Student: A proline sits in a loop between two helical stretches of our target, a stress-response A/B barrel domain-containing protein from Sulfoacidibacillus. How does a nanobody fare against this protein?

The target is MVEHVVLIKWKADVSEAEKQHLLESLKALRDQIEGIQELRVGHNFSARSLGYDAGLVVTFADVESLSSYGPHPLHQKVAVRLNQAADLLALDFHPL

The starting nanobody is EVQLVESGGGLVQAGGSLRLSCVASGITVSDNDFAWYRQPPGNERDWVATIRGDQTFYADSVKGRFTVSRDNAKNTLYLQMNSLEPEDTATYYCWDWDEYIWGQGTLVTVSS

The predicted pose of the binder on its target:
Amino acid sequence: MVEHVVLIKWKADVSEAEKQHLLESLKALRDQIEGIQELRVGHNFSARSLGYDAGLVVTFADVESLSSYGPHPLHQKVAVRLNQAADLLALDFHPL
Amino acid sequence: EVQLVESGGGLVQAGGSLRLSCVASGITVSDNDFAWYRQPPGNERDWVATIRGDQTFYADSVKGRFTVSRDNAKNTLYLQMNSLEPEDTATYYCWDWDEYIWGQGTLVTVSS
């Protein structure tokens, strides 16, 4: 099992409409891409976050499923725009 | 401009070996995570191998036969393919996980 975690810090010039669109687009991937076991995205409410505004957690069965997700056309469409709109920090781990 | 350029593909007999190269420009290969994918004729792209820091991961179909590596001095990724089989015939692509870009691909044909 692999947990794919992404922290999202929006750039200054990004509209609220674009932020909402990108988060909804990430959420929609759950039903569009095979191999996703769970997908959760949400707004940060913690003060101890170094300015990160949102988070994404995606659960995969294995590294192969994560590797199929990365270049998947529907993910790539969202990820390119997300990278342009935000500073991202990614973390992948096997649960202990 | 970030670019990935694959080379080293060609025709090889079953049982043979081939080394593919992916030369990166506009980025430093030691800073990013990369993977190799292949697209057999008439099929979808399949994951082959990933290199991430000092870790490597392989699809079951290539484990023990293929080795992914990088040469930071040449800013180049390699895929060493040994014990090639006709089922390995595909266009091979390198992929940058950080930039979300593909190379142009290099064709490998394995004849029986």

Tutor: That proline is the target's P71. We number straight along each chain, without an antibody scheme. All structures and outcomes here are computed, and none of these binders has been made or tested. The model is unsure where the starting nanobody sits.

Student: The first trial substitutes R52->V + Y100->L in the binder's CDR2 and CDR3 loops. What happens?

Tutor: The pair is expected to hurt. It removes a charge and an aromatic ring, but neither version docks reliably, so contacts can't explain the loss.

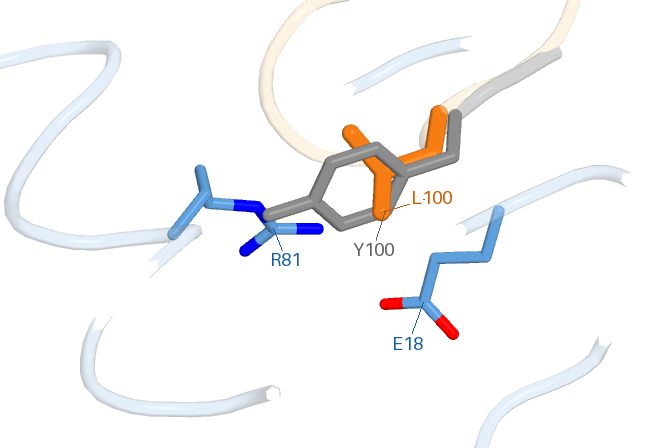
Y100->L, overlaid, with the old side chain gray, the new one orange and target residues E18 and R81 blue. Throughout, dashed lines are the polar contacts of just the one model drawn; the text counts only contacts that most of the models share.

Student: What about W95->L + Y100->H, both in CDR3?

Tutor: That is a predicted loss. Two large aromatics shrink, and the binder's placement stays uncertain.

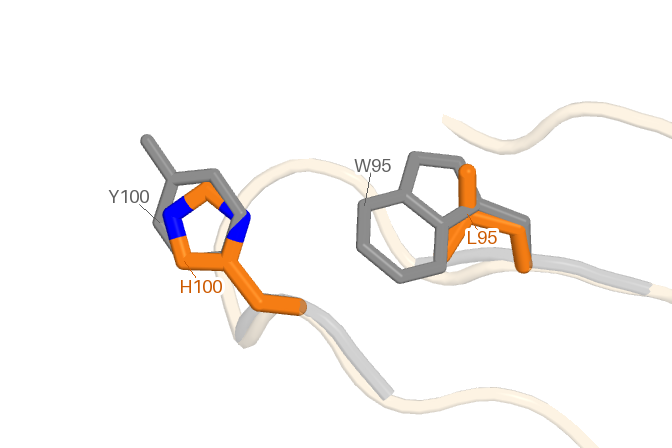
Y100->H and W95->L, overlaid, with no target residue near enough to draw.

Student: And T28->A + Y58->P + Y100->N, one in each CDR?

Tutor: This variant is less likely to bind, by the model. Again there is no dependable interface to inspect, so we keep the starting design.

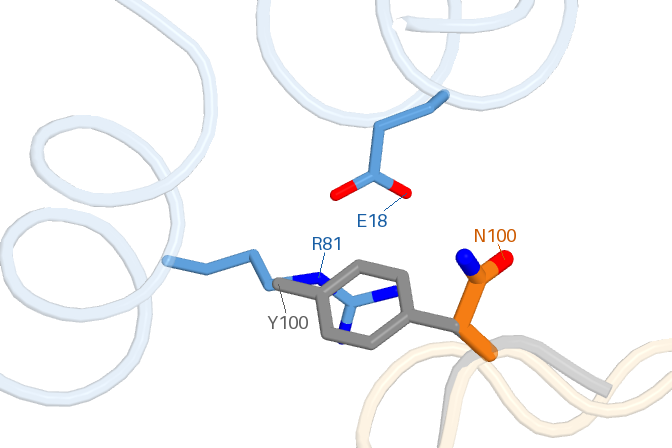
Y100->N, overlaid, with target residues E18 and R81.

Student: How does E99->R in CDR3 do?

Tutor: It is predicted to improve binding and becomes the best design so far. The model now places the binder, yet R99 has no consistent partner on the target. Reversing the charge may act indirectly, through the loop's shape or the overall electrostatics.

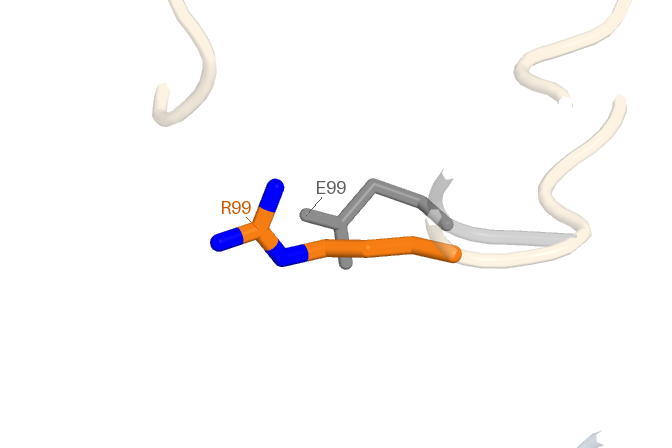
E99->R, with no target residue near enough to draw.

Student: Keeping R99, what does W97->D do nearby?

Tutor: It is expected to hurt badly. The tryptophan lay against the target's L66 and G70, and with aspartate no clear docking remains. Glycine has no side chain, so it probably leaves room for a broad ring that a small acid can't replace.

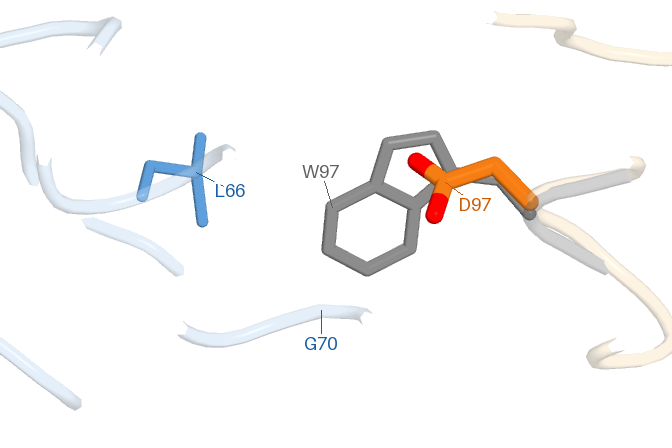
W97->D, overlaid on the earlier pose, with target residues L66 and G70.

Student: What of T50->L in CDR2 with D98->R + Y100->M?

Tutor: They give a predicted gain, and all three carry forward. T50 grazed the target's S67, whereas leucine grazes V63. D98 brushed N83, while arginine finds no lasting partner. Methionine keeps the tyrosine's packing on H75 and A79 and its backbone hydrogen bond to Q76, and adds packing on Q76. No single substitution can take the credit.

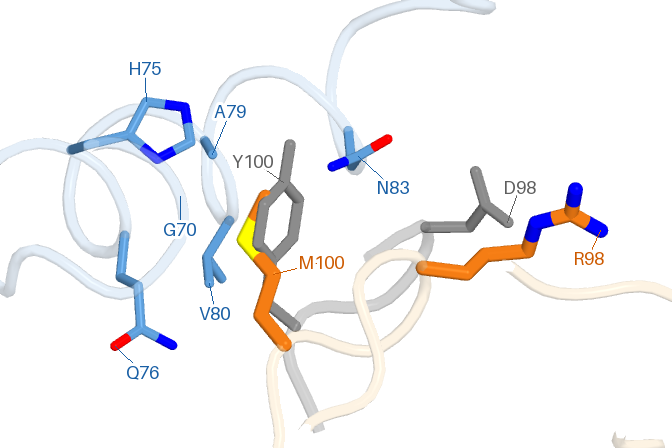
Y100->M and D98->R, with target residues including H75, Q76, A79 and N83.

Student: Suppose we then take M100->E.

Tutor: The predicted loss is large. Methionine covered the target's H75, Q76 and A79, and glutamate leaves the binder without a settled position. The two are similar in length, so charge is the likely problem.

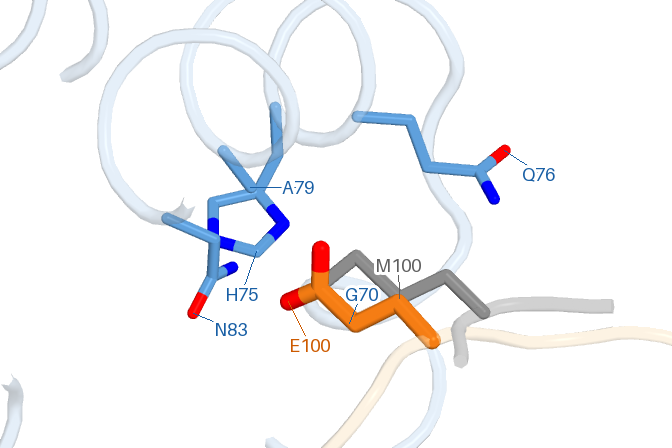
M100->E, with target residues including H75, Q76 and A79.

Student: How about L50->A + W95->D + M100->T?

Tutor: Binding is predicted to suffer greatly, and the docking becomes unreliable. W95 rested on the target's P71 and Q76, and aromatic rings stack well on proline. That ring goes, but positions 50 and 100 shrink too, so blame can't be divided.

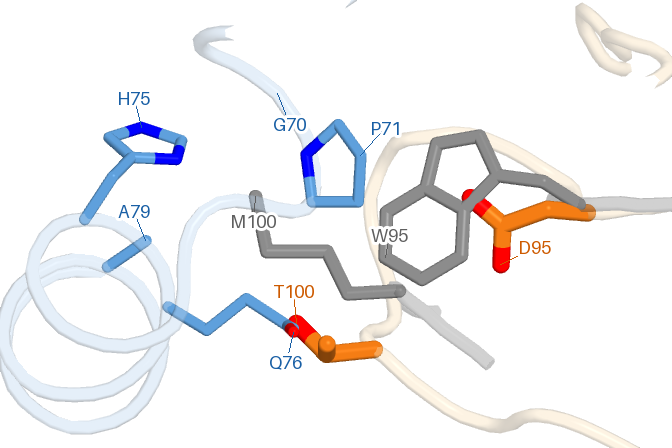
M100->T and W95->D, overlaid on the earlier pose, with target residues including P71, Q76 and A79.

Student: R52->K + W97->Y keeps a positive charge and an aromatic. What is the result?

Tutor: It is far less likely to bind, by the model. R52 formed a salt bridge with the target's D92, and W97 covered L66 and G70. Despite the similar chemistry, the variant has no trustworthy placement, and either change could be responsible.

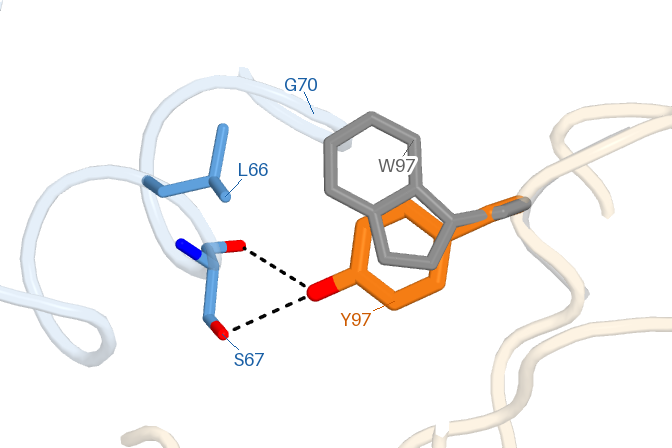
W97->Y, with target residues L66, S67 and G70.

Student: And R52->K + W95->N + M100->S?

Tutor: That is a large predicted loss, with no stable docking. Besides altering the partner of the target's D92, it puts small polar groups where bulky ones covered P71, Q76 and A79, which probably costs buried surface.

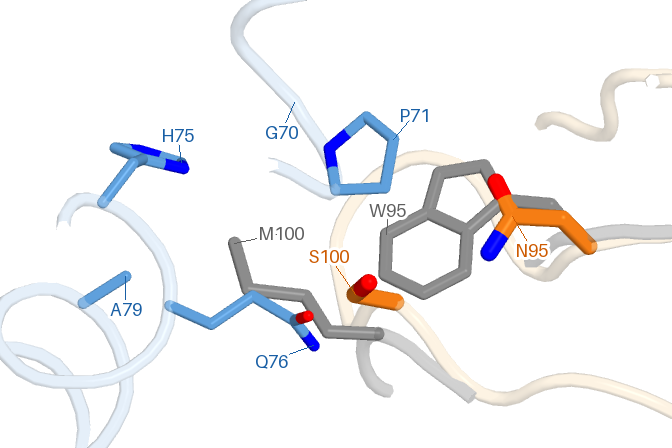
M100->S and W95->N, overlaid on the earlier pose, with target residues including P71, Q76 and A79.

Student: What does F57->I in CDR2 do with W95->E?

Tutor: Together they are expected to hurt severely. The rings that lay on the target's V63 and P71 are both gone, and the model can no longer place the binder. An acid seems a poor match for proline, though it isn't tried alone.

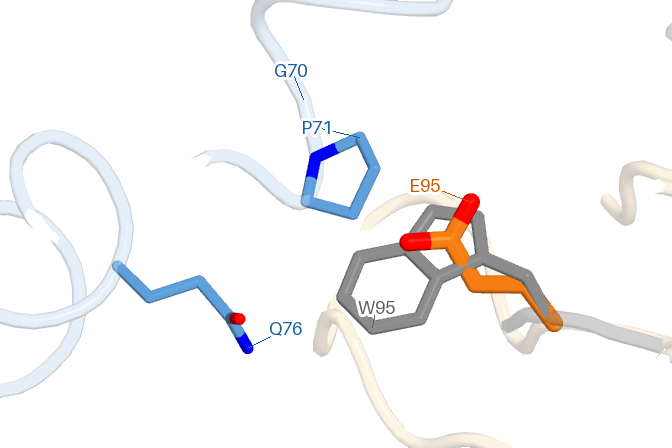
W95->E, overlaid on the earlier pose, with target residues G70, P71 and Q76.

Student: Then R52->V + W95->Y + M100->S?

Tutor: This is predicted to impair binding sharply, leaving the docking uncertain. Position 95 stays aromatic, but valine can't form the salt bridge to the target's D92, and serine offers little surface to H75 and A79.

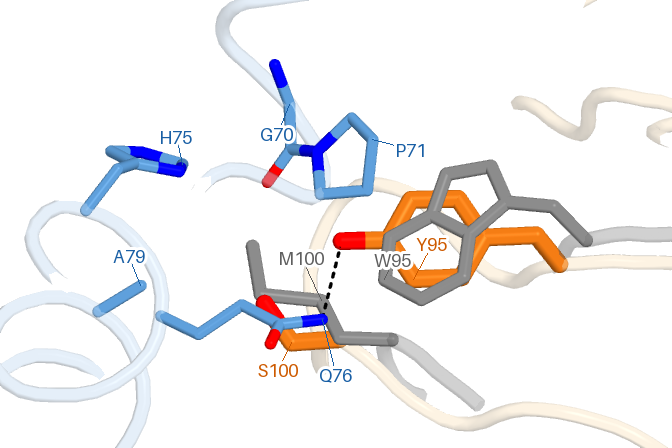
M100->S and W95->Y, with target residues including P71, H75, Q76 and A79.

Student: And L50->V + R52->Y + W95->Y?

Tutor: It is a predicted loss, though a milder one. V50 brushes the target's S67 instead of V63. Y52 gives up D92 to lie on V63 and L66 and hydrogen-bond to S67. Y95 bonds to Q76 but no longer covers P71. The binder's W47 also loses V63, and M100 loses its backbone bond to Q76. The new contacts apparently don't repay the old.

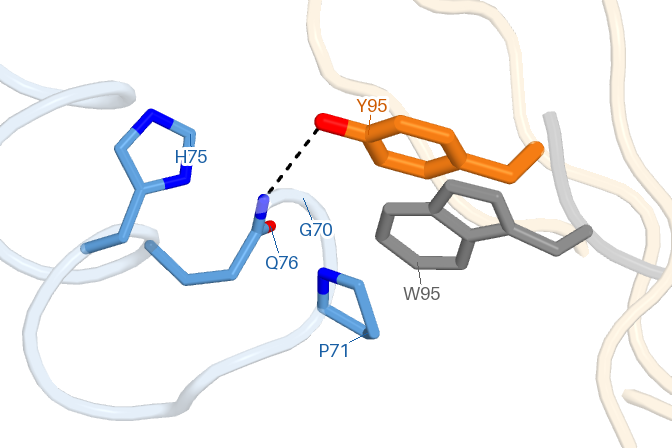
W95->Y, with target residues G70, P71, H75 and Q76.

Student: What about L50->Q + F57->Q + M100->S?

Tutor: Those are expected to hurt a great deal, and no clear interface survives. All three replace nonpolar groups with polar ones, two of them beside the target's V63, whose side chain can't hydrogen-bond.

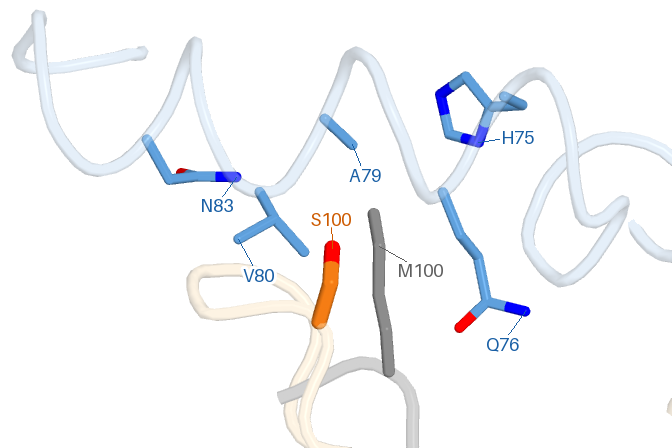
M100->S, with target residues including H75, Q76 and A79.

Student: How does L50->F fare alone?

Tutor: It brings a large predicted loss. Leucine lightly met the target's V63, and phenylalanine just reaches S67. Such faint contacts don't explain the drop, although the rigid ring might crowd its neighbors.

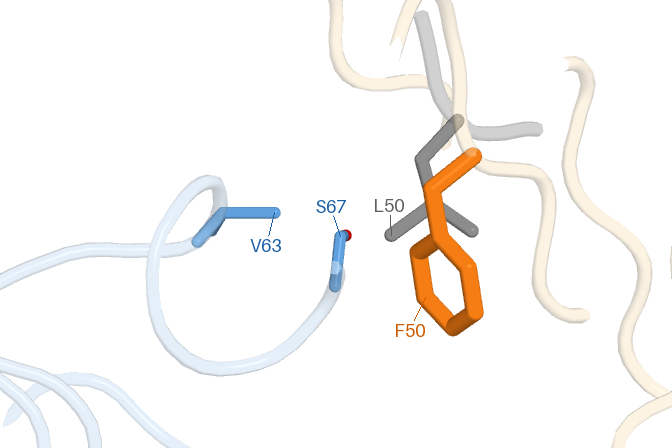
L50->F, with target residues V63 and S67.

Student: And W97->Y by itself?

Tutor: That makes the design much less likely to bind, by the model, and its placement is lost. So this substitution is damaging even without R52->K. With aspartate also faring badly, the target's L66 and G70 seem to need tryptophan's broad double ring.

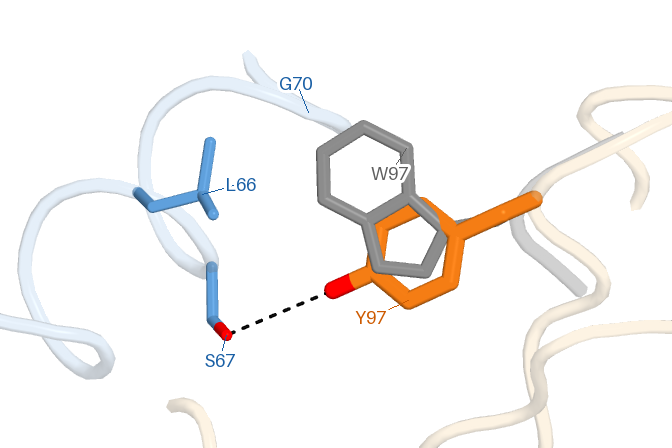
W97->Y, with target residues L66, S67 and G70.

Student: What happens with R52->Q + M100->Y?

Tutor: The pair is expected to help greatly, giving a new best design so far. Glutamine trades the salt bridge with the target's D92 for a hydrogen bond, so a charge there isn't essential. The restored tyrosine keeps Q76 and A79, exchanging H75 for nonpolar V80. The binder's W95 gains a hydrogen bond to Q76, and R98 a backbone bond to N83. CDR3 may be seated better, but the two substitutions can't be separated.

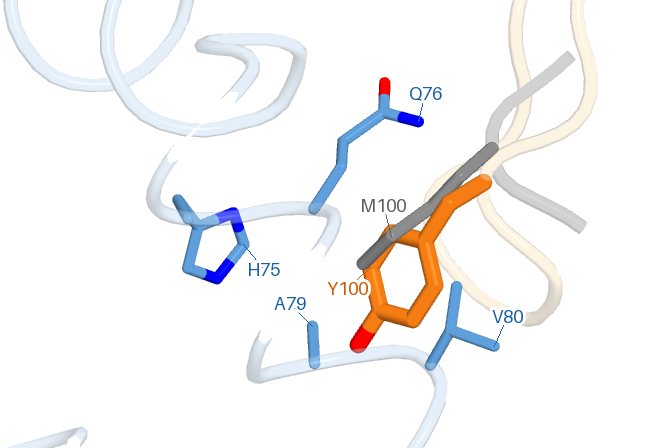
M100->Y, with target residues H75, Q76, A79 and V80.

Student: From there, what does F57->Y do?

Tutor: It is predicted to improve binding, and we keep it. The ring stays on the target's V63 while the added hydroxyl bonds to H94, apparently gaining a polar partner without sacrificing packing. The binder's W102 also picks up a hydrogen bond to Q76.

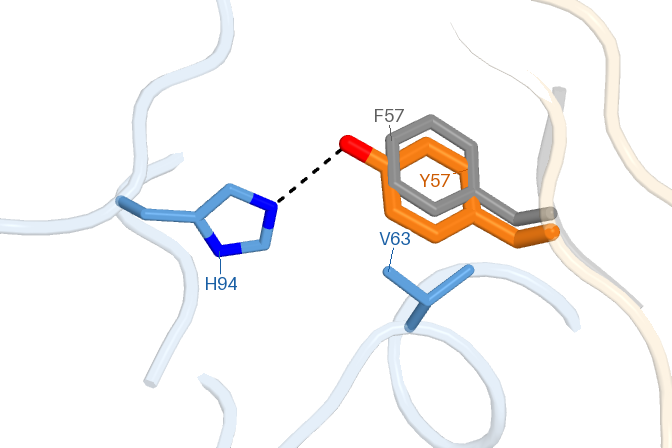
F57->Y, with target residues V63 and H94.

Student: And Y100->D?

Tutor: It is expected to hurt badly. Tyrosine lay on the target's A79 and V80 with a backbone bond to Q76, and aspartate leaves no reliable docking. As with glutamate, an acid seems ill suited to this largely nonpolar patch.

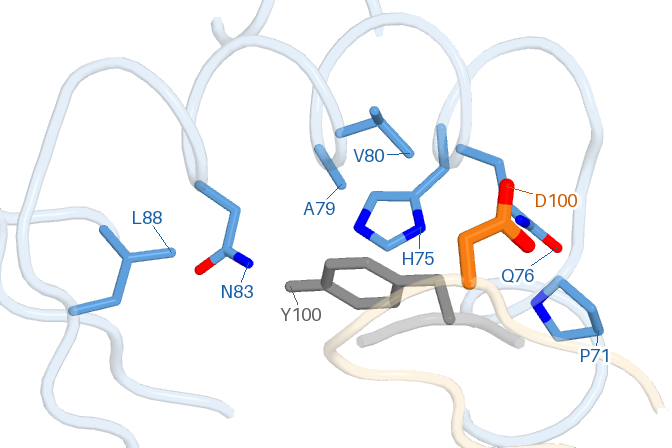
Y100->D, overlaid on the earlier pose, with target residues including Q76, A79 and V80.

Student: Which design is best overall?

Tutor: The one with T50->L + R52->Q + F57->Y + D98->R + E99->R. It is far more likely to bind than the start, by the model, and its predicted interface is confident.

Its sequence is EVQLVESGGGLVQAGGSLRLSCVASGITVSDNDFAWYRQPPGNERDWVALIQGDQTYYADSVKGRFTVSRDNAKNTLYLQMNSLEPEDTATYYCWDWRRYIWGQGTLVTVSS

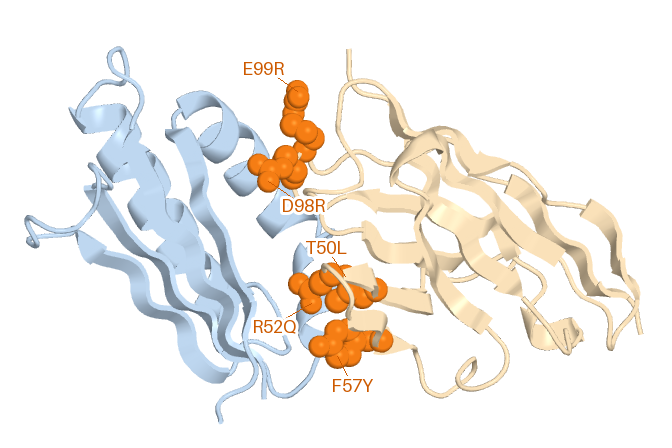
The final complex, with the target pale blue, the binder pale orange and the changed side chains as orange spheres.

Student: So what does this target want from a binder?

Tutor: The predictions favor broad aromatics across its helical face. Keep the binder's W97 on the target's H4, L66 and G70, W95 on G70, P71 and Q76, and Y100 on A79 and V80. The framework contributes too, with Y37 and W102 on P71 and W47 on V63, E64 and S67, though these were never varied.

They also favor hydrogen bonds alongside that packing: from the binder's W95, Y100 and W102 to the target's Q76, from Y57 to H94, and from Q52 to D92. Leucine at 50 suits the space beside V63, and arginine is preferred to glutamate at 99 despite making no steady contact.

The clearest things to avoid, by these predictions, are acids at 97 or 100, tyrosine at 97 and phenylalanine at 50. Replacing W95 also always came with a predicted loss, though only ever alongside other substitutions.